A helical minibinder and its variants against a bdelloid ABM domain

The starting design was a 76-residue minibinder that laid its second and third helices across a mostly helical patch of its target, an ABM domain-containing protein from Bdelloidea. Every structure and binding outcome here was predicted by computer, and none was measured at the bench.

Target sequence: MRYIYDTMINNLKRANMTTSTRKDIVYVVVDLWPMEDKTEDVKKILYDTIVEAKKDRTCLKYELCENLNEKSQVTLLQAWSNEQALDQHLTSEIINKASEELRQLLTKPTEIRRYKNLG

Starting binder sequence: DSGLSLEEFIGKAERLVAAFIASKDPKERLEILRAINKTLKDMHERAAELGPEAVDEAEAIDRTLLRRVIADQFNQ

The predicted pose of the binder on its target:
Amino acid sequence: MRYIYDTMINNLKRANMTTSTRKDIVYVVVDLWPMEDKTEDVKKILYDTIVEAKKDRTCLKYELCENLNEKSQVTLLQAWSNEQALDQHLTSEIINKASEELRQLLTKPTEIRRYKNLG
Amino acid sequence: DSGLSLEEFIGKAERLVAAFIASKDPKERLEILRAINKTLKDMHERAAELGPEAVDEAEAIDRTLLRRVIADQFNQ
């Protein structure tokens, strides 16, 4: 079972890498600042985006992280095969709906920073 | 939508992005976003029929327009 799963995952990664290079991979840090009494509401919305994003084979990483030093602050750590895949994700219906719902739950605007792979 | 030139698709996408940014109604914004994404998809399909230079242009336009949508969506 594990061998078959590992083989399948490696085949999917190989297919994705034939259409892009490692230098095309974009890493993304998305920082959110929930209101203290709304942190669980924000996490619920973000978990829904994780489930949907992971269905996309161009999504290489999509993890929700809690800041260990700043109360209530959460971060999505993402990696995408290329910038077009990221831009399509950020303009998807599910992200548009999430952004509208989040507006009233955050203390300040979401920050999105993009990084190219330097190796 | 079928039958538009590459230039006509680009113009349509630009007008839709401007409309998205101008709208304050979340339901209207979602409807316009659907239209943007459909128009860009059709633009890419037309560009593929025309060749590599058209493909490069469509990719640059797509990137520019989607980043304007993203910036507006997240107040950046």

On the binder's second helix, R29 and R34 formed salt bridges with the target's E100 and E93. On the third, R67 paired with target E83 and D87, and F74 lay against target I95, S99, T110 and I112. The binder's L33, N37, L66, V69 and I70 gathered around the target's T91. Each variant was built on the best design so far and compared with it.

The first variant, H44N/Q76K, was expected to be a stronger binder, and both mutations were carried forward. On the second helix, H44 had grazed the target's Q84, whereas asparagine made no lasting contact. At the binder's tail, lysine gave up a hydrogen bond to the backbone of target T110 and only brushed R103 and P109. These contacts did not explain the gain, and this variant alone could not apportion it.

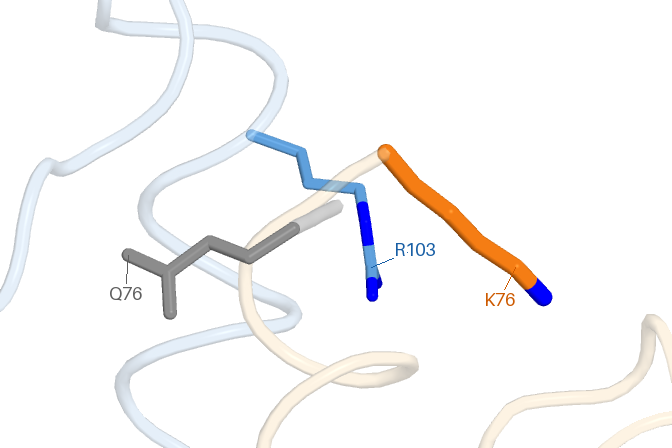
Q76K near target R103, with the old binder laid onto the new pose, the old side chain in gray, the new in orange and the target residue in blue. Throughout, dashed lines are the polar contacts of just the one model drawn; a bond that most other predictions lack is treated as absent in the text.

R34Y, on the second helix, was expected to make a weaker binder. Arginine had rested against the target's E93 and paired with its charge, while tyrosine hardly reached it. The lost salt bridge was the likely cost.

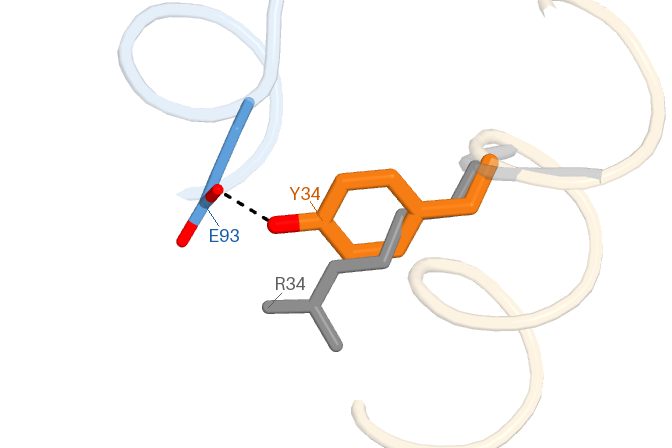
R34Y beside target E93.

With R67Y, on the third helix, the expectation was a much weaker binder. Arginine had bridged the target's E83 and D87, and with tyrosine the binder could not be placed reliably. Those charge pairs seemed to anchor the helix, despite the target's positive R114 nearby.

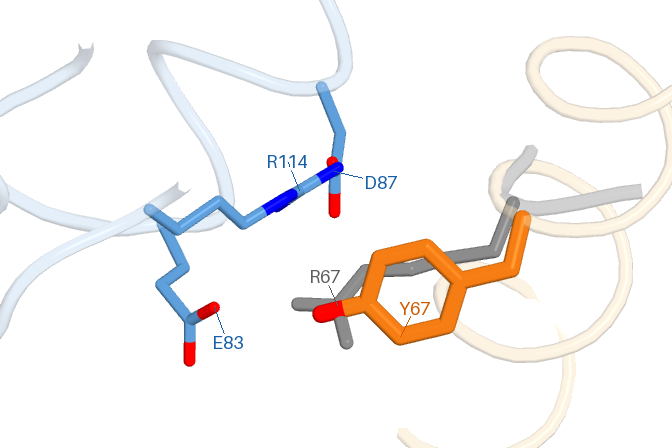
R67Y laid onto the earlier design's pose, with target E83, D87 and R114.

K76Y, at the tail, left expected binding about the same and was not kept. Tyrosine leaned on the target's R103, which lysine had only skimmed, but the pose shifted and the backbone of binder Q73 lost its hydrogen bond to that arginine. Gain and loss may have cancelled.

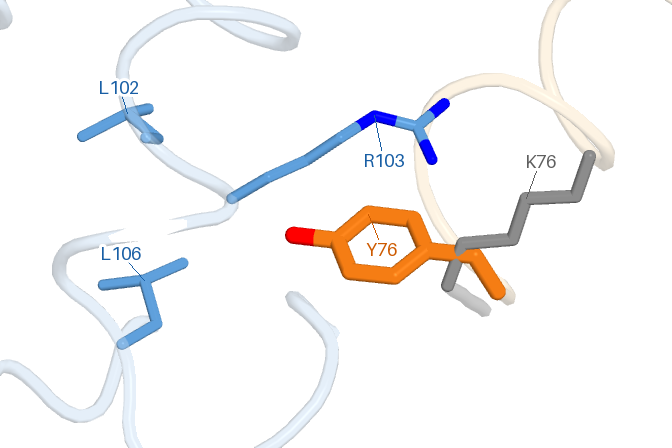
K76Y with target L102, R103 and L106.

The I70W variant was expected to be a weaker binder. On the third helix, isoleucine had fitted against the target's D87, L90 and T91. Tryptophan hydrogen-bonded to D87, kept the other two contacts and reached target I112 and R114. Touching more did not help, perhaps because the site suited a compact side chain better than a broad ring.

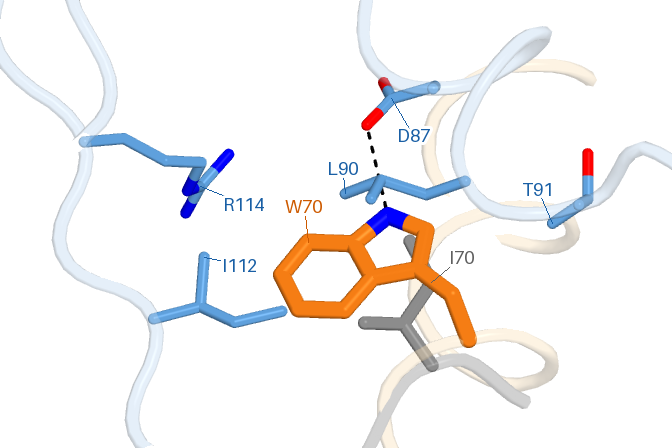
I70W among target D87, L90, T91, I112 and R114.

One turn back along that helix, L66H made little difference to expected binding, so leucine stayed. Histidine preserved the contacts with the target's D87 and T91 and added a hydrogen bond to T91. That bond may only have repaid the cost of taking a polar group out of water.

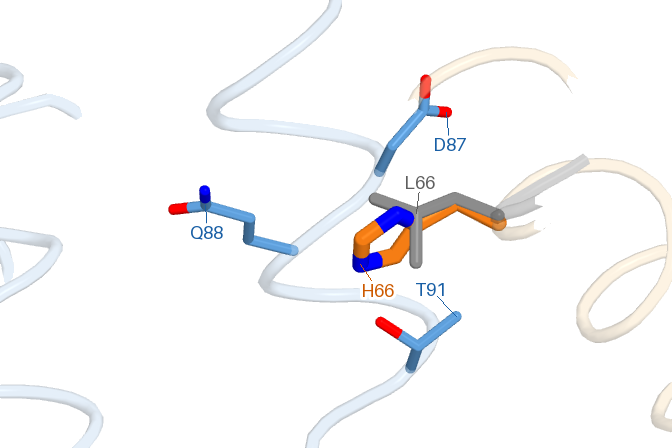
L66H with target D87, Q88 and T91.

K38A was expected to bind about as well as the best design so far, and it was set aside. Neither lysine nor alanine at this second-helix position held any persistent contact with the target, which fitted the neutral result.

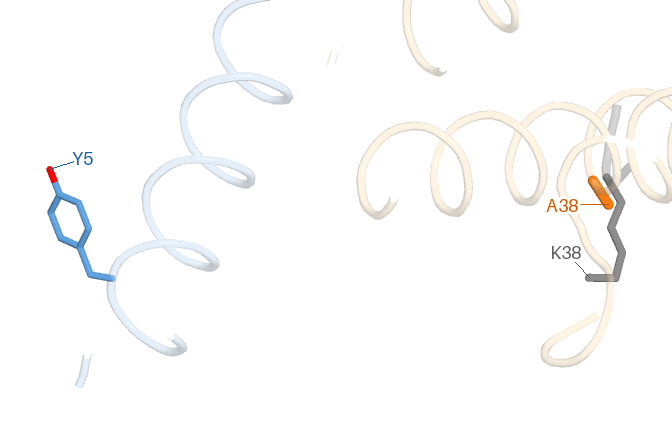
K38A, shown with target Y5.

The pair K41R/F74Y was expected to give a weaker binder. Position 41, on the second helix, had no stable target contact before or after. On the third helix, tyrosine hydrogen-bonded to the target's S99 and touched L90, but lost phenylalanine's contact with I95. Binder L30 also changed partners. A hydroxyl may have been unwelcome in this largely nonpolar spot, though neither mutation was tested alone.

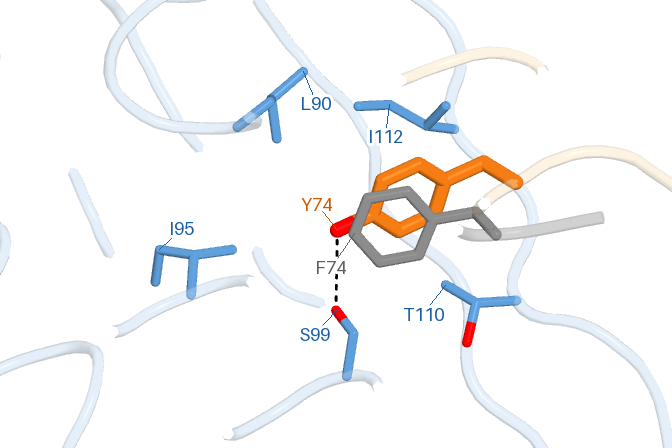
F74Y among target L90, I95, S99, T110 and I112.

A much weaker binder was expected from Q73L, late in the third helix. Leucine touched the target's N96, but the backbone hydrogen bond from this position to target R103 disappeared. In the starting design, glutamine had also hydrogen-bonded to target N96 and the backbone of L90, suggesting that the site favored an amide able to satisfy polar groups.

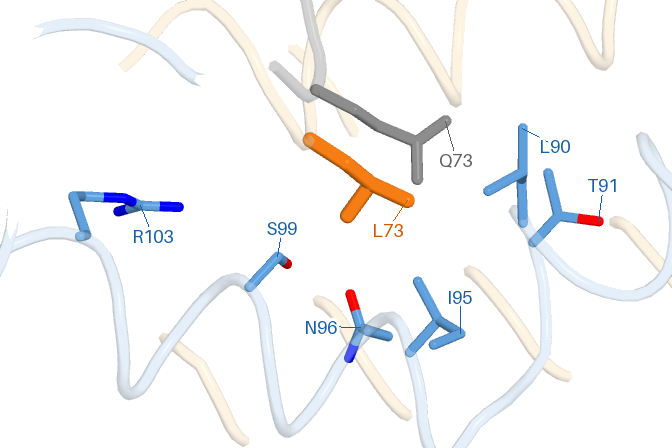
Q73L with target L90, T91, I95, N96, S99 and R103.

I70Y was expected to be a far weaker binder. Tyrosine retained isoleucine's contacts with the target's D87, L90 and T91 and added hydrogen bonds to D87 and R114, so the contacts alone did not explain the drop. As with tryptophan, the bulk of an aromatic ring was a plausible cause.

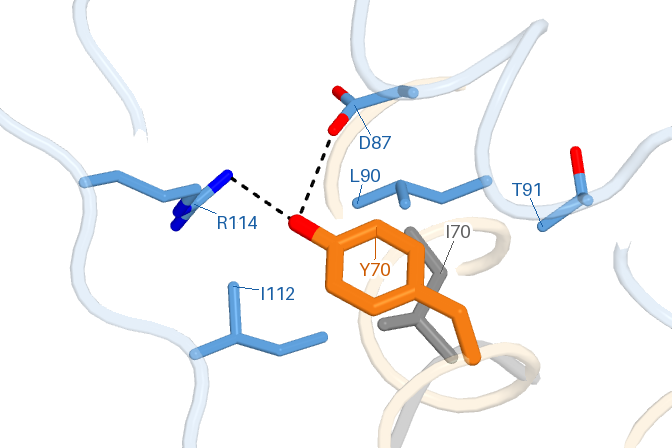
I70Y among target D87, L90, T91, I112 and R114.

For K41W/V69Q, the expectation was a much weaker binder. K41 had made no regular contact, while V69, on the third helix, had rested on the target's T91. No dependable pose emerged for the variant. Replacing a small nonpolar contact with a longer, polar side chain was the likelier trouble, but the tryptophan could not be ruled out.

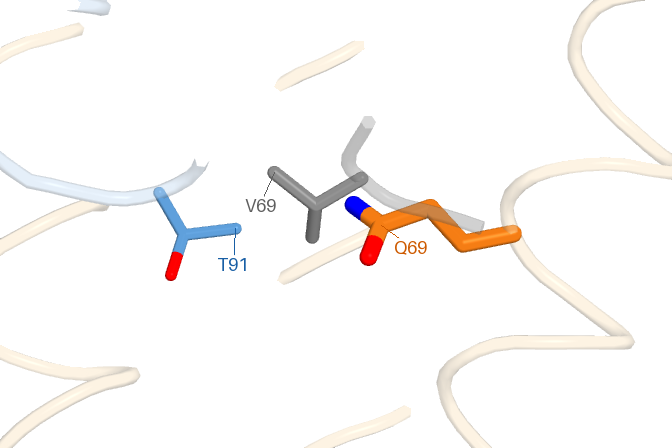
V69Q laid onto the earlier design's pose, beside target T91.

K76Q was expected to make a stronger binder and became the best design so far. The restored glutamine hydrogen-bonded to the target's R103, which lysine had merely grazed, and binder L30 and Q73 picked up contacts with target K97 and S99, respectively. The design now differed from the start only by H44N, which pointed to that mutation as the source of the first gain, although no contact showed why.

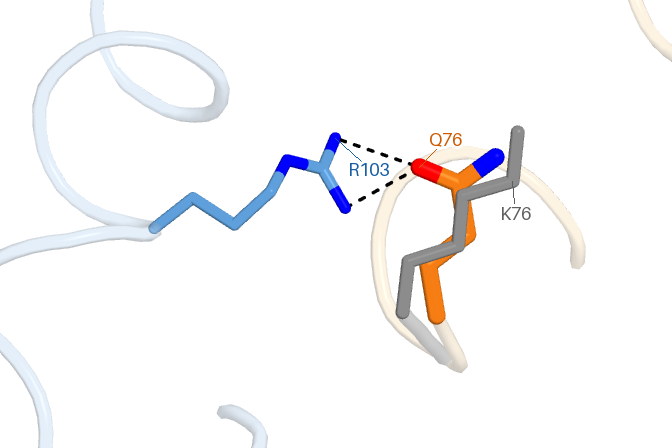
K76Q beside target R103.

On the second helix, L33M was expected to yield a far weaker binder. Methionine touched the target's T91 and N96 just as leucine had, while binder R34 lost its packing against target E93 and Q76 reached target I112. Such small changes hardly accounted for the size of the loss. Leucine's branched, less flexible shape may have seated the helix better.

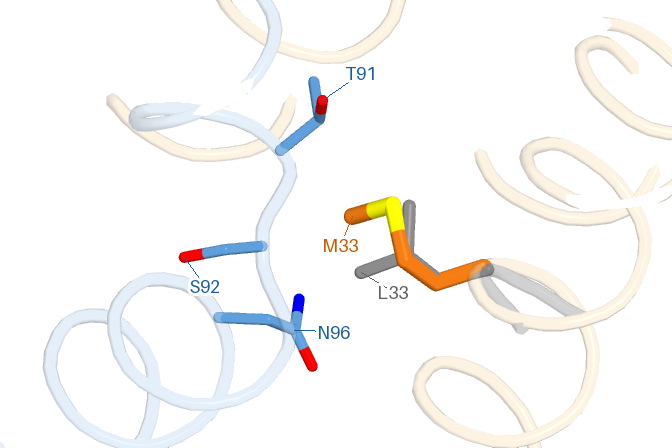
L33M with target T91, S92 and N96.

The L66R variant was expected to be a stronger binder and was carried forward. Arginine kept leucine's contacts with the target's D87 and T91, extended to Q88 and hydrogen-bonded to T91, although binder Q73 lost several contacts. Histidine had also bonded to T91 without benefit, so arginine's reach, or its positive charge near the acidic D87, probably mattered more.

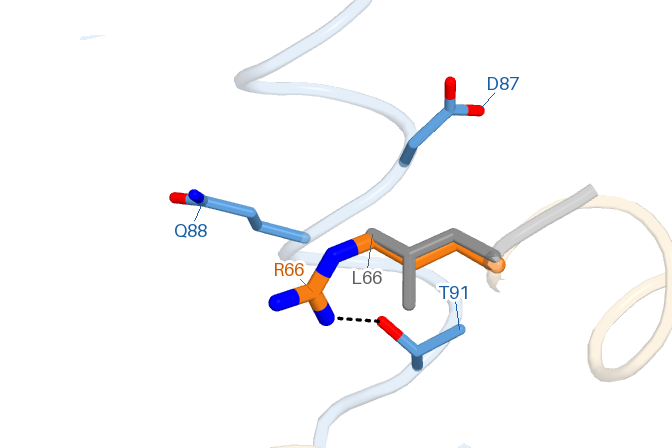
L66R with target D87, Q88 and T91.

Together, P26H/I70Y were expected to produce a weaker binder. Histidine, early in the second helix, added a hydrogen bond to the target's E100, which proline had simply touched. Tyrosine again bonded to target D87 and R114. Its earlier result made I70Y the main suspect, but the background had changed, so the histidine's own effect remained unknown.

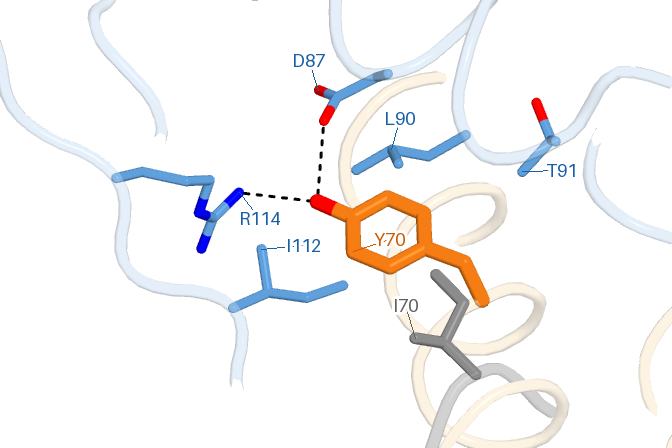
I70Y in the double variant, with target D87, L90, T91, I112 and R114.

A weaker binder was expected from R29W, on the second helix. Tryptophan lay against the target's R103 and abandoned arginine's salt bridge with target E100. That pairing appeared to be worth more than relief from the repulsion between the two arginines.

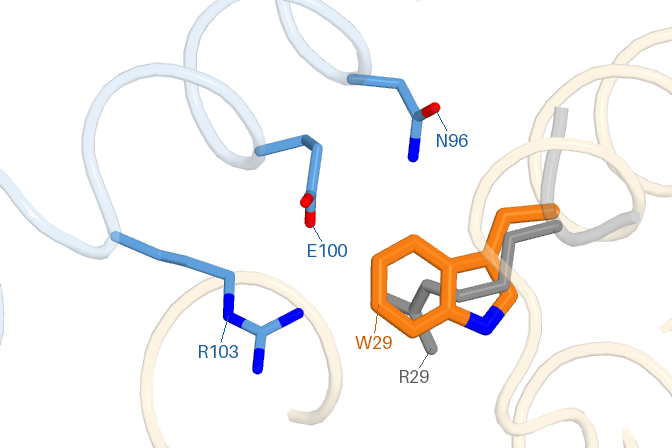
R29W with target N96, E100 and R103.

P26K/R66N was expected to be a weaker binder. Lysine touched the target's E100 as proline had, without forming a salt bridge. Asparagine stayed against target D87 and T91 but lost both the Q88 contact and the hydrogen bond to T91. This fitted a preference for a long, positive side chain at 66, though the two effects could not be separated.

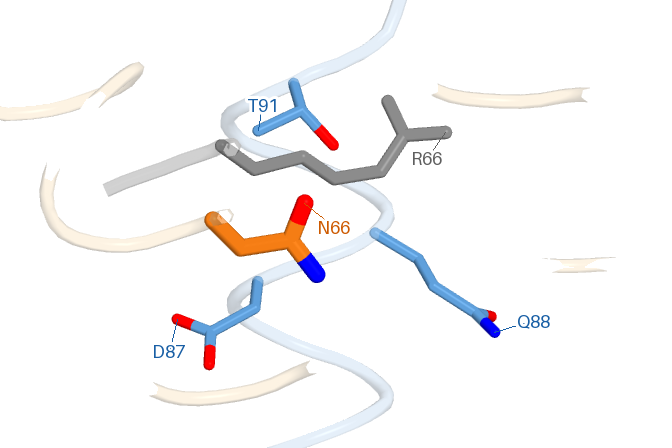
R66N with target D87, Q88 and T91.

N37S, on the second helix, left expected binding essentially unchanged and was not adopted. Asparagine had hydrogen-bonded to the backbone of the target's T91, which the shorter serine scarcely reached. That bond apparently contributed little.

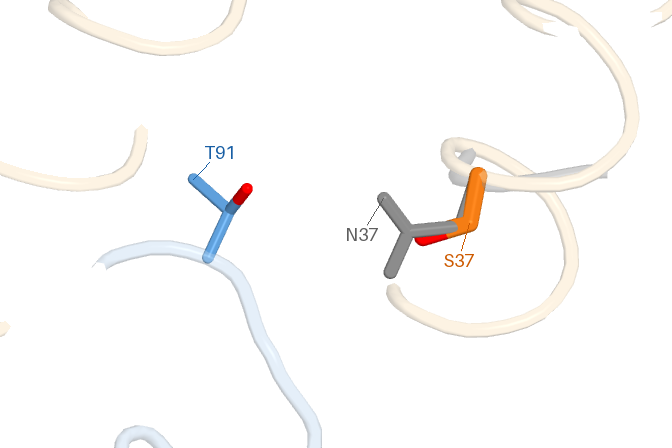
N37S beside target T91.

The best design overall carried H44N/L66R. It was expected to be a much stronger binder than the start, and its interface was predicted with confidence.

Final binder sequence: DSGLSLEEFIGKAERLVAAFIASKDPKERLEILRAINKTLKDMNERAAELGPEAVDEAEAIDRTLRRRVIADQFNQ

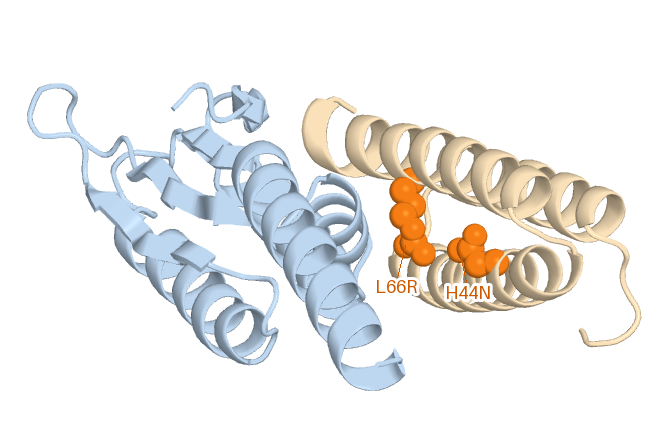
The whole final complex, with the target in pale blue, the binder in pale orange and the side chains changed by H44N/L66R as orange spheres.

Taken together, the predictions favored a snug nonpolar center flanked by positive charge. Around the target's T91, that meant branched aliphatic side chains at binder L33, V69 and I70, with F74 against the neighboring patch at target I95 and I112. Arginines were favored at binder positions 29, 34 and 67 to pair with the target's acidic residues, and at 66 to span target D87, Q88 and T91. Glutamine was preferred at binder positions 73 and 76, and asparagine at 44, while positions 37 and 38 tolerated smaller side chains.

The predictions argued against trading the binder's salt bridges for aromatic rings, and against a large ring at 70, methionine at 33 or leucine at 73. More tentatively, they disfavored added polarity at 69 and 74. On this surface, suitable shape and charge appeared to count for more than extra hydrogen bonds.